# Designing a minibinder against a Burkholderiales DUF2917 protein

A tryptophan on a β-strand is the landmark of this site, a broad aromatic surface with acidic residues nearby. The target is a DUF2917 domain-containing protein from Burkholderiales, and the binder has 67 residues.

Target sequence: MTSNQPFELPPGQALRLPTRPQALLQVLRGRVWLTCAGDLDDHFLSAGQQWPLGAAGVVIEADGPTPVQLRVAAQTGGRAEPVVPAAALSR

Starting binder: HDYEIITRKETERFIEEVKKEAGEEFRAAKTKEEMLAVFLSVAEKKGVMPAVAAYYMKYYLRYIAPQ

A model of the two together, with the target as the first chain:
């Protein structure tokens, strides 16, 4: 498990991220294209934005020609849950 | 490891399977909703997760389908 370690997603490949209780996908650099089950809309997250993984898994792909840098951060350890609604930010 | 890599090759292979196995429905689909239903039907038969099927459909529309 590489929680809290940044990783890169190169263009031209996608990742399926499973649901993970009390976890957030954080975009550190670049922009990602994100898909949920039943999803007809394009969701895009830019650097500084995040998406909760607690309800459902997602598929992500780098949006653009350069790799994106990401992190899956756990919300454990007594810190407050981030209040930013990711769905509202991706429209 | 927590992540599953989805390659372009696998994505394009699934799209070809949709054209082959559901060709009539695929050609008849006029909306994103109809196309997603086609992809989900094939995905169910092949054990592909719904979020991945949705991604394959969006990939088709974005990179392959005519405008």
């Amino acid at each position: 498990m590489t929680s809290n370690q940044p990783f890169e997603l190169p263009p031209g490949q996608a990742l399926r991220l499973p649901t993970r209780p009390q976890a957030l996908l954080q975009v550190l650099r670049g922009r990602v294209w994100l898909t949920c089950a039943g999803d007809l809309d394009d969701h895009f997250l830019s650097a500084g934005q995040q998406w909760p993984l607690g309800a459902a898994g997602v598929v992500i792909e780098a949006d653009g020609p350069t790799p994106v840098q990401l992190r899956v951060a756990a919300q454990t350890g007594g810190r407050a849950e981030p209040v930013v609604p990711a769905a509202a930010l991706s429209r | 490891h927590d992540y599953e890599i989805i390659t372009r090759k696998e994505t394009e292979r699934f799209i070809e399977e949709v054209k082959k196995e559901a060709g009539e429905e695929f050609r008849a689909a006029k909306t994103k909703e109809e196309m997603l239903a086609v992809f989900l039907s094939v995905a169910e038969k092949k054990g592909v997760m719904p979020a991945v099927a949705a991604y394959y459909m969006k990939y088709y529309l974005r990179y392959i389908a005519p405008q």

The binder's first strand pairs with the target backbone at Ala14 and Arg16, its third helix lies across target Trp33, Thr35 and Val59, and its second helix reaches target Leu40. All structures here are predicted, and the outcomes come from scoring their interfaces, with nothing measured. Each variant mutates the best binder so far, called the reference.

## Ile5Val, Tyr55Trp and Lys58Asn

Strand residue Ile5 touches target Leu15. In the third helix, Tyr55 contacts target Ala14, Trp33, Thr35 and Val59 and hydrogen bonds to Glu61, while Lys58 hydrogen bonds to target Thr35 and the Leu34 and Asp41 backbones. The variant is far inferior by the score. Val5 still packs, but Trp55 loses target Trp33 and Glu61, and Asn58 makes none of lysine's hydrogen bonds. Either helix mutation could be responsible.

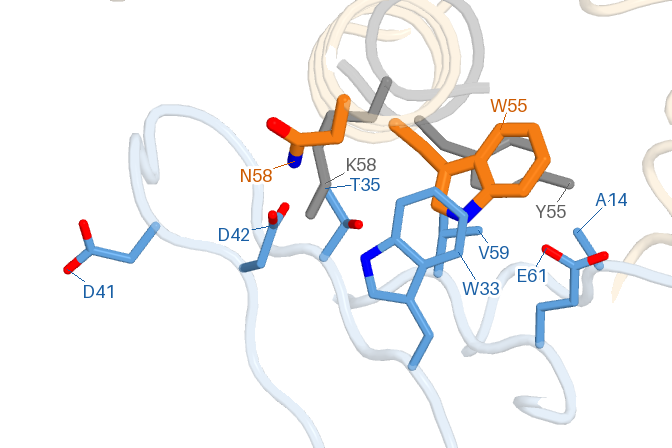
Tyr55Trp and Lys58Asn near target Trp33, Thr35 and Glu61, with old side chains gray, new ones orange and target residues blue. Throughout, dashed lines are the polar contacts of just the one model drawn; only those that persist from model to model count as bonds in the text.

## Tyr55His

Here Tyr55, which bridges target Trp33 and Glu61, changes alone. Predicted binding is essentially unchanged, and the reference stays. Histidine keeps the packing partners and the Glu61 hydrogen bond, suggesting that a smaller polar ring can do the same job.

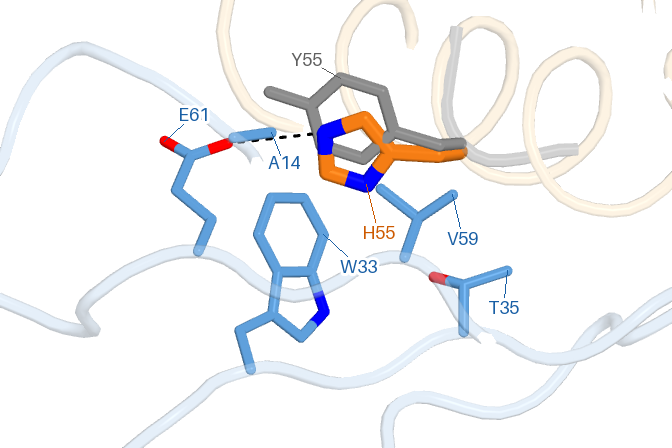
Tyr55His among target Ala14, Trp33, Thr35, Val59 and Glu61.

## Arg62Leu

Arg62, in the third helix, rests on target Trp33 and forms a salt bridge with target Asp63. The mutation is predicted to be harmful. Leucine keeps the tryptophan contact but cannot pair with aspartate, so the charge probably matters.

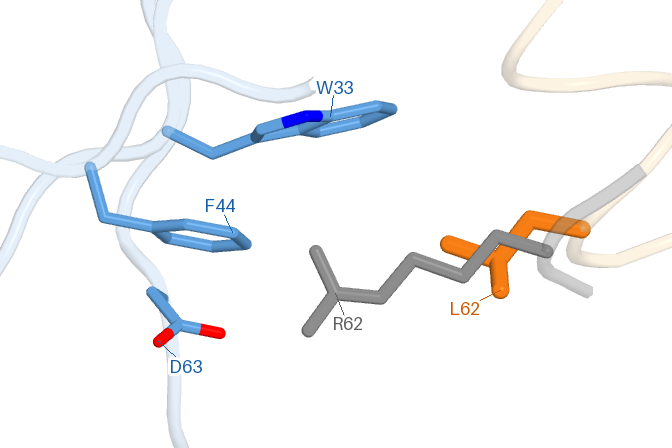
Arg62Leu beside target Trp33, Phe44 and Asp63.

## Tyr63Asp

The neighboring Tyr63 hydrogen bonds to target Glu61. Aspartate here is predicted to destabilize the complex. It finds no lasting partner, and binder Arg62 loses its salt bridge. An acid plausibly fits poorly beside the target's own carboxylates.

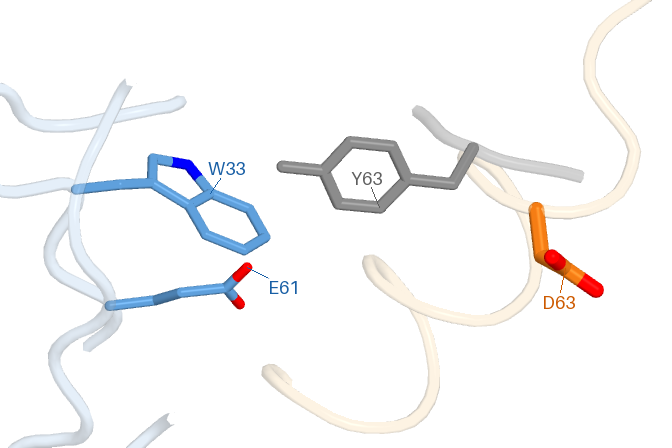
Tyr63Asp near target Trp33 and Glu61.

## Pro50Lys

Pro50, early in the third helix, touches target Ala37. The swap is predicted to be neutral and is not kept. Lysine makes the same contact, which apparently does not require proline.

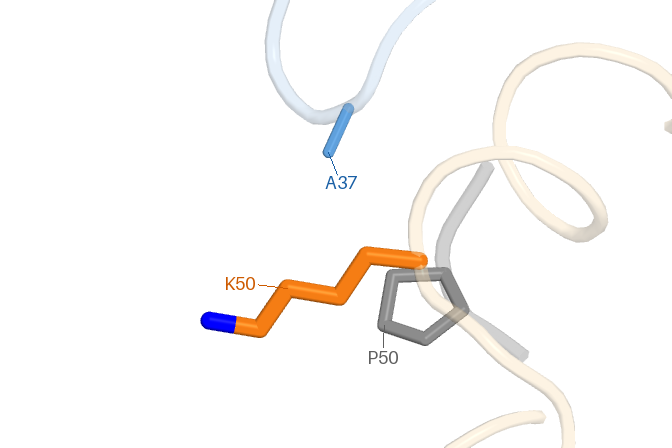
Pro50Lys next to target Ala37.

## Tyr55Val

This mutation removes the Tyr55 ring from between target Ala14, Trp33, Thr35 and Val59. Predicted binding is sharply reduced. No reliable bound arrangement emerges, so contacts cannot be read, but valine is presumably too short to fill the space and cannot hydrogen bond to target Glu61.

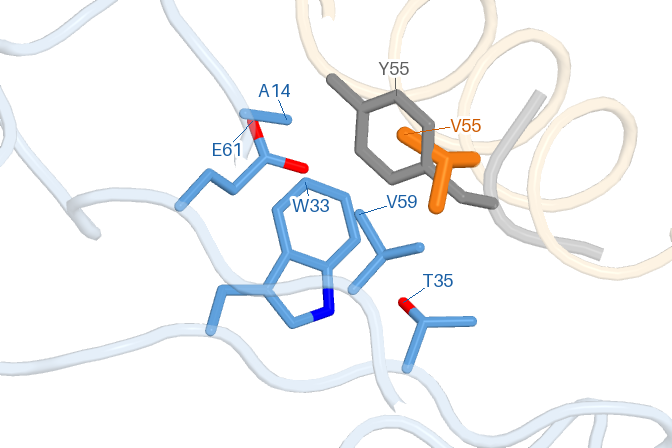
Tyr55Val with target Ala14, Trp33, Val59 and Glu61.

## Ile6Val

Strand residue Ile6 pairs with the backbone of target Ala14 and packs against Ala14, Arg16 and Val59. Valine is predicted to be beneficial, and this variant becomes the reference. The backbone pairing survives while target Leu15 replaces Val59 as a contact. The smaller β-branched residue may let the strand settle differently.

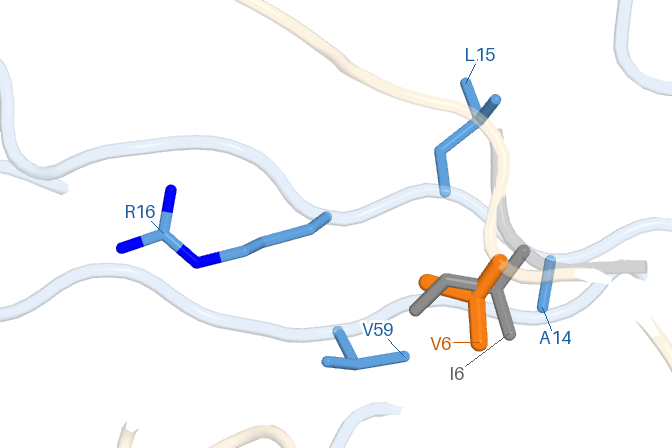
Ile6Val against target Ala14, Leu15, Arg16 and Val59.

## Tyr3Phe and Tyr63Phe

Two hydroxyls go: Tyr3, in the N-terminal loop, currently touches target Leu15 and Leu17, and Tyr63 bonds to target Glu61. The pair is predicted to be deleterious. Phe3 lies against target Phe7, Leu17 and Val72, and Phe63 against target Trp33. The missing Glu61 bond may contribute, although Tyr55His also lost that Tyr63 bond without penalty.

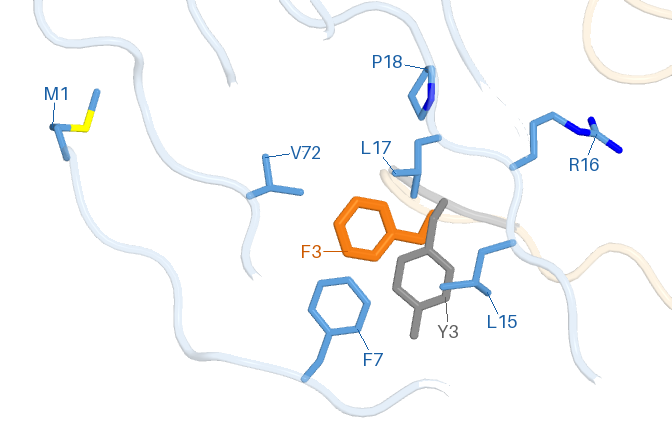
Tyr3Phe near target Phe7, Leu15, Leu17 and Val72.

## Val6Ile and Ala51Asp

Val6, touching target Ala14, Leu15 and Arg16, reverts to isoleucine, while Ala51 in the third helix, touching target Cys36, becomes acidic. The variant is superior by the score and takes over as the reference. Asp51 forms a salt bridge with target Arg16 and a hydrogen bond to the target Val58 backbone, while binder Glu4 gives up its own bridge to Arg16. Only Asp51 now differs from the starting binder, so it earns the credit for the gain over that design.

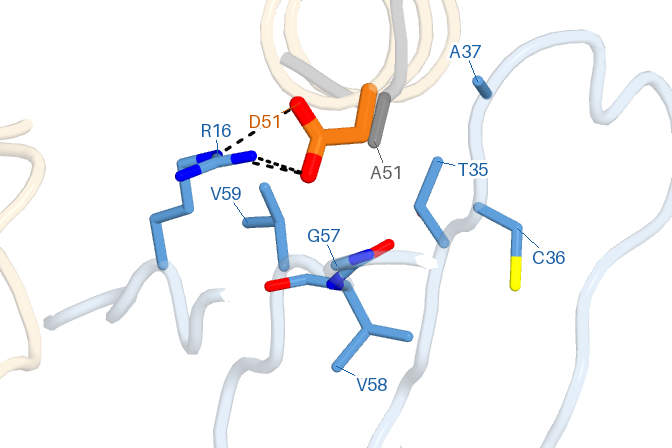
Ala51Asp near target Arg16, Cys36, Ala37 and Val58.

## Lys58His

Lys58 packs on target Trp33 and Thr35, holds its earlier hydrogen bonds and now forms a salt bridge with target Asp42. With histidine, predicted binding is reduced. The ring packs in the same area but makes none of those polar links, probably because it is shorter and mostly uncharged.

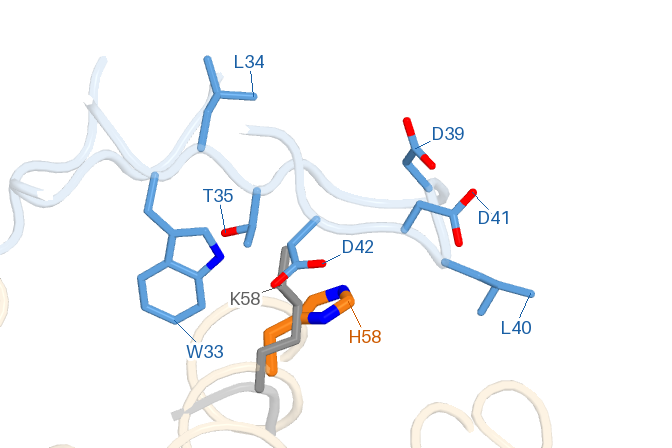
Lys58His among target Trp33, Thr35, Asp41 and Asp42.

## Ile5Leu, Ala54Pro and Arg62Ser

Ile5 contacts target Gln13 and Leu15, Ala54 in the third helix grazes target Thr35 and Cys36, and Arg62 pairs with target Asp63. Together the mutations are predicted to destabilize the complex severely. Leu5 keeps its partners, Pro54 remains marginal, and Ser62 loses the salt bridge and most of its contact with target Trp33. Proline may also distort the helix, but the effects cannot be separated.

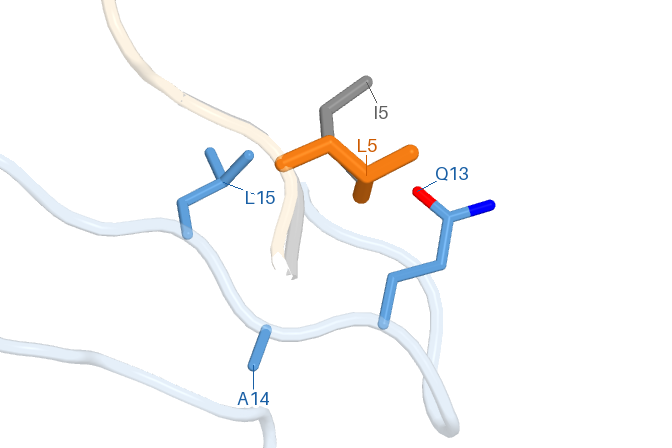
Ile5Leu beside target Gln13, Ala14 and Leu15.

## Glu33Lys

Binder Glu33, in the second helix, leans on target Leu40. Reversing its charge is predicted to be harmless, though no better, so the reference stands. Lysine touches the same leucine, suggesting that the aliphatic stem matters more than the tip.

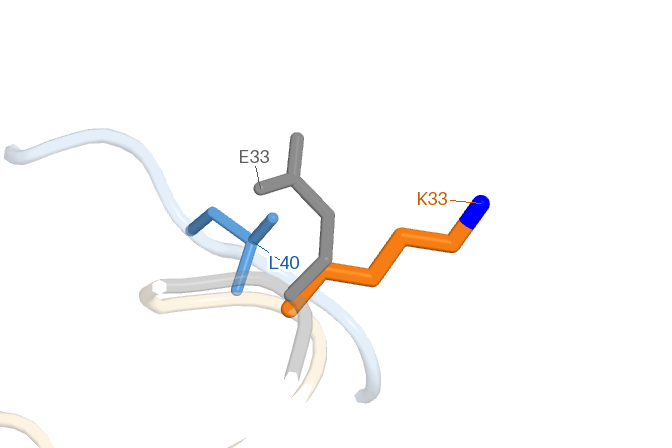
Glu33Lys next to target Leu40.

## Glu33Arg, Tyr55Leu and Tyr63Phe

Glu33 touches target Leu40, Tyr55 packs by target Trp33, and both tyrosines bond to target Glu61. This combination scores as markedly inferior. Arg33 keeps its contact, but Leu55 retains only target Thr35 and Val59, and neither it nor Phe63 can bond to Glu61. Given the valine result, position 55 is the leading suspect.

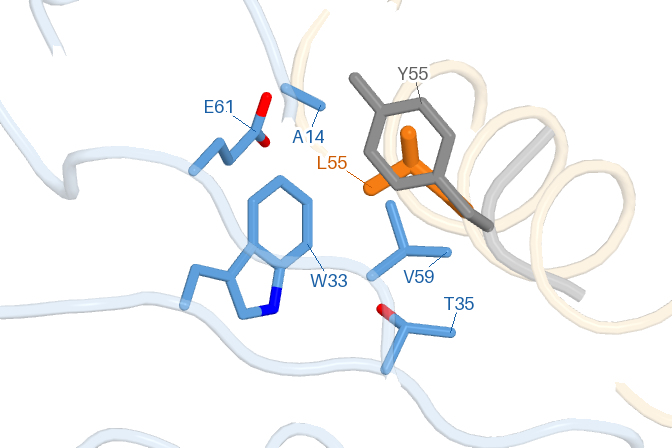
Tyr55Leu with target Trp33, Thr35, Val59 and Glu61.

## Leu40Glu, Ala54Ile and Lys58His

The binder's own Leu40, in the second helix, has no persistent target contact. Ala54 skims the target around Cys36, and Lys58 bonds to target Thr35, Asp41 and Asp42. Predicted binding is improved, and all three mutations enter the reference. Glu40 stays off the interface, Ile54 brushes target Asp39 and Leu40, and His58 hydrogen bonds to the target Leu40 backbone. Since histidine alone was unfavorable, context evidently matters. Ile54 may help seat the target loop, but no variant isolates it.

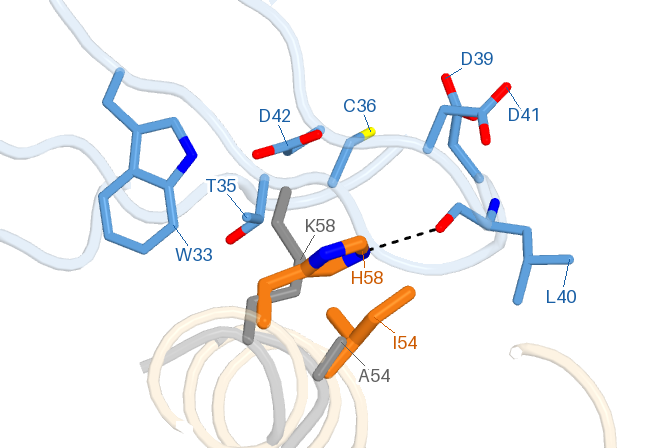
Lys58His and Ala54Ile near target Trp33, Thr35, Asp39, Leu40 and Asp41.

## Tyr3Leu, Val52Leu and Tyr59Val

Tyr3 covers target Leu15 and Leu17. In the third helix, Val52 touches target Arg16 and Tyr59 only just reaches target Trp33. The set is predicted to be harmful. Leu52 keeps its partner and Val59 packs on the tryptophan, but Leu3 loses target Leu17. Reduced coverage there is one possible cause.

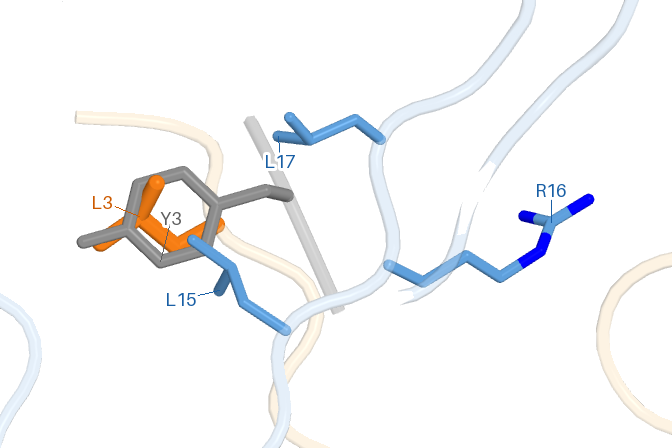
Tyr3Leu beside target Leu15, Arg16 and Leu17.

## Lys32Leu and Tyr55Gln

Lys32, in the second helix, touches target Leu40 and pairs with target Asp41, while Tyr55 still bonds to target Glu61. Predicted binding drops steeply. Leu32 loses the salt bridge, and Gln55 leaves target Ala14 and bonds to Thr35 instead of Glu61. Both losses may count.

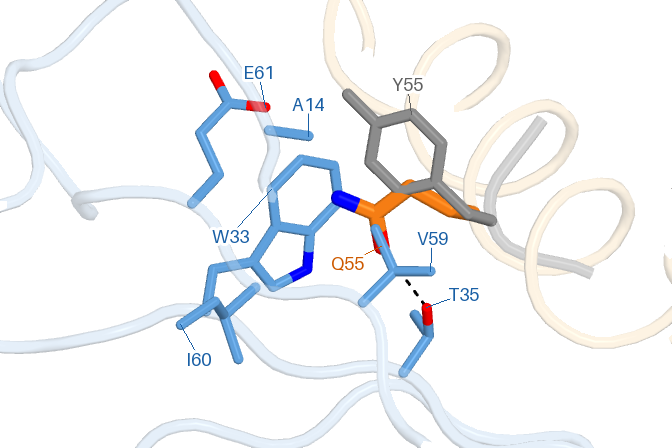
Tyr55Gln among target Ala14, Trp33, Thr35 and Glu61.

## What the target wants

The best design carries Leu40Glu, Ala51Asp, Ala54Ile and Lys58His. It is far superior to the start by the score, with a confidently predicted interface.

Final binder: HDYEIITRKETERFIEEVKKEAGEEFRAAKTKEEMLAVFESVAEKKGVMPDVAIYYMHYYLRYIAPQ

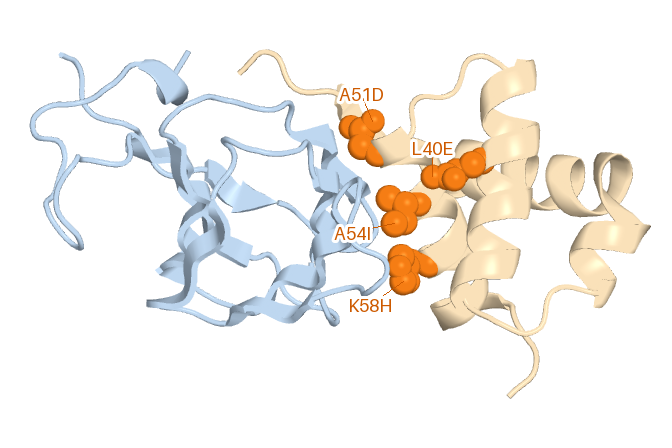
The final complex, with the target pale blue, the binder pale orange and side chains that differ from the start as orange spheres.

The predictions favor a binder strand paired with target Ala14 and Arg16, with a β-branched residue at binder position 6 and aspartate at 51 to meet Arg16. Binder position 55 appears to need a ring that both packs on target Trp33 and bonds to Glu61, as tyrosine and histidine do. Arginine at 62 suits target Trp33 and Asp63. Position 58 favors a hydrogen bond donor for the target's acidic loop: lysine, or histidine when accompanied by Ile54 and Glu40.

Binder positions 33 and 50 tolerate lysine, while the tyrosines at 3 and 63 are safest kept. The predictions argue against valine at 55, leucine at 62 and aspartate at 63 and, on weaker evidence from combined mutations, against tryptophan, leucine or glutamine at 55 and proline at 54.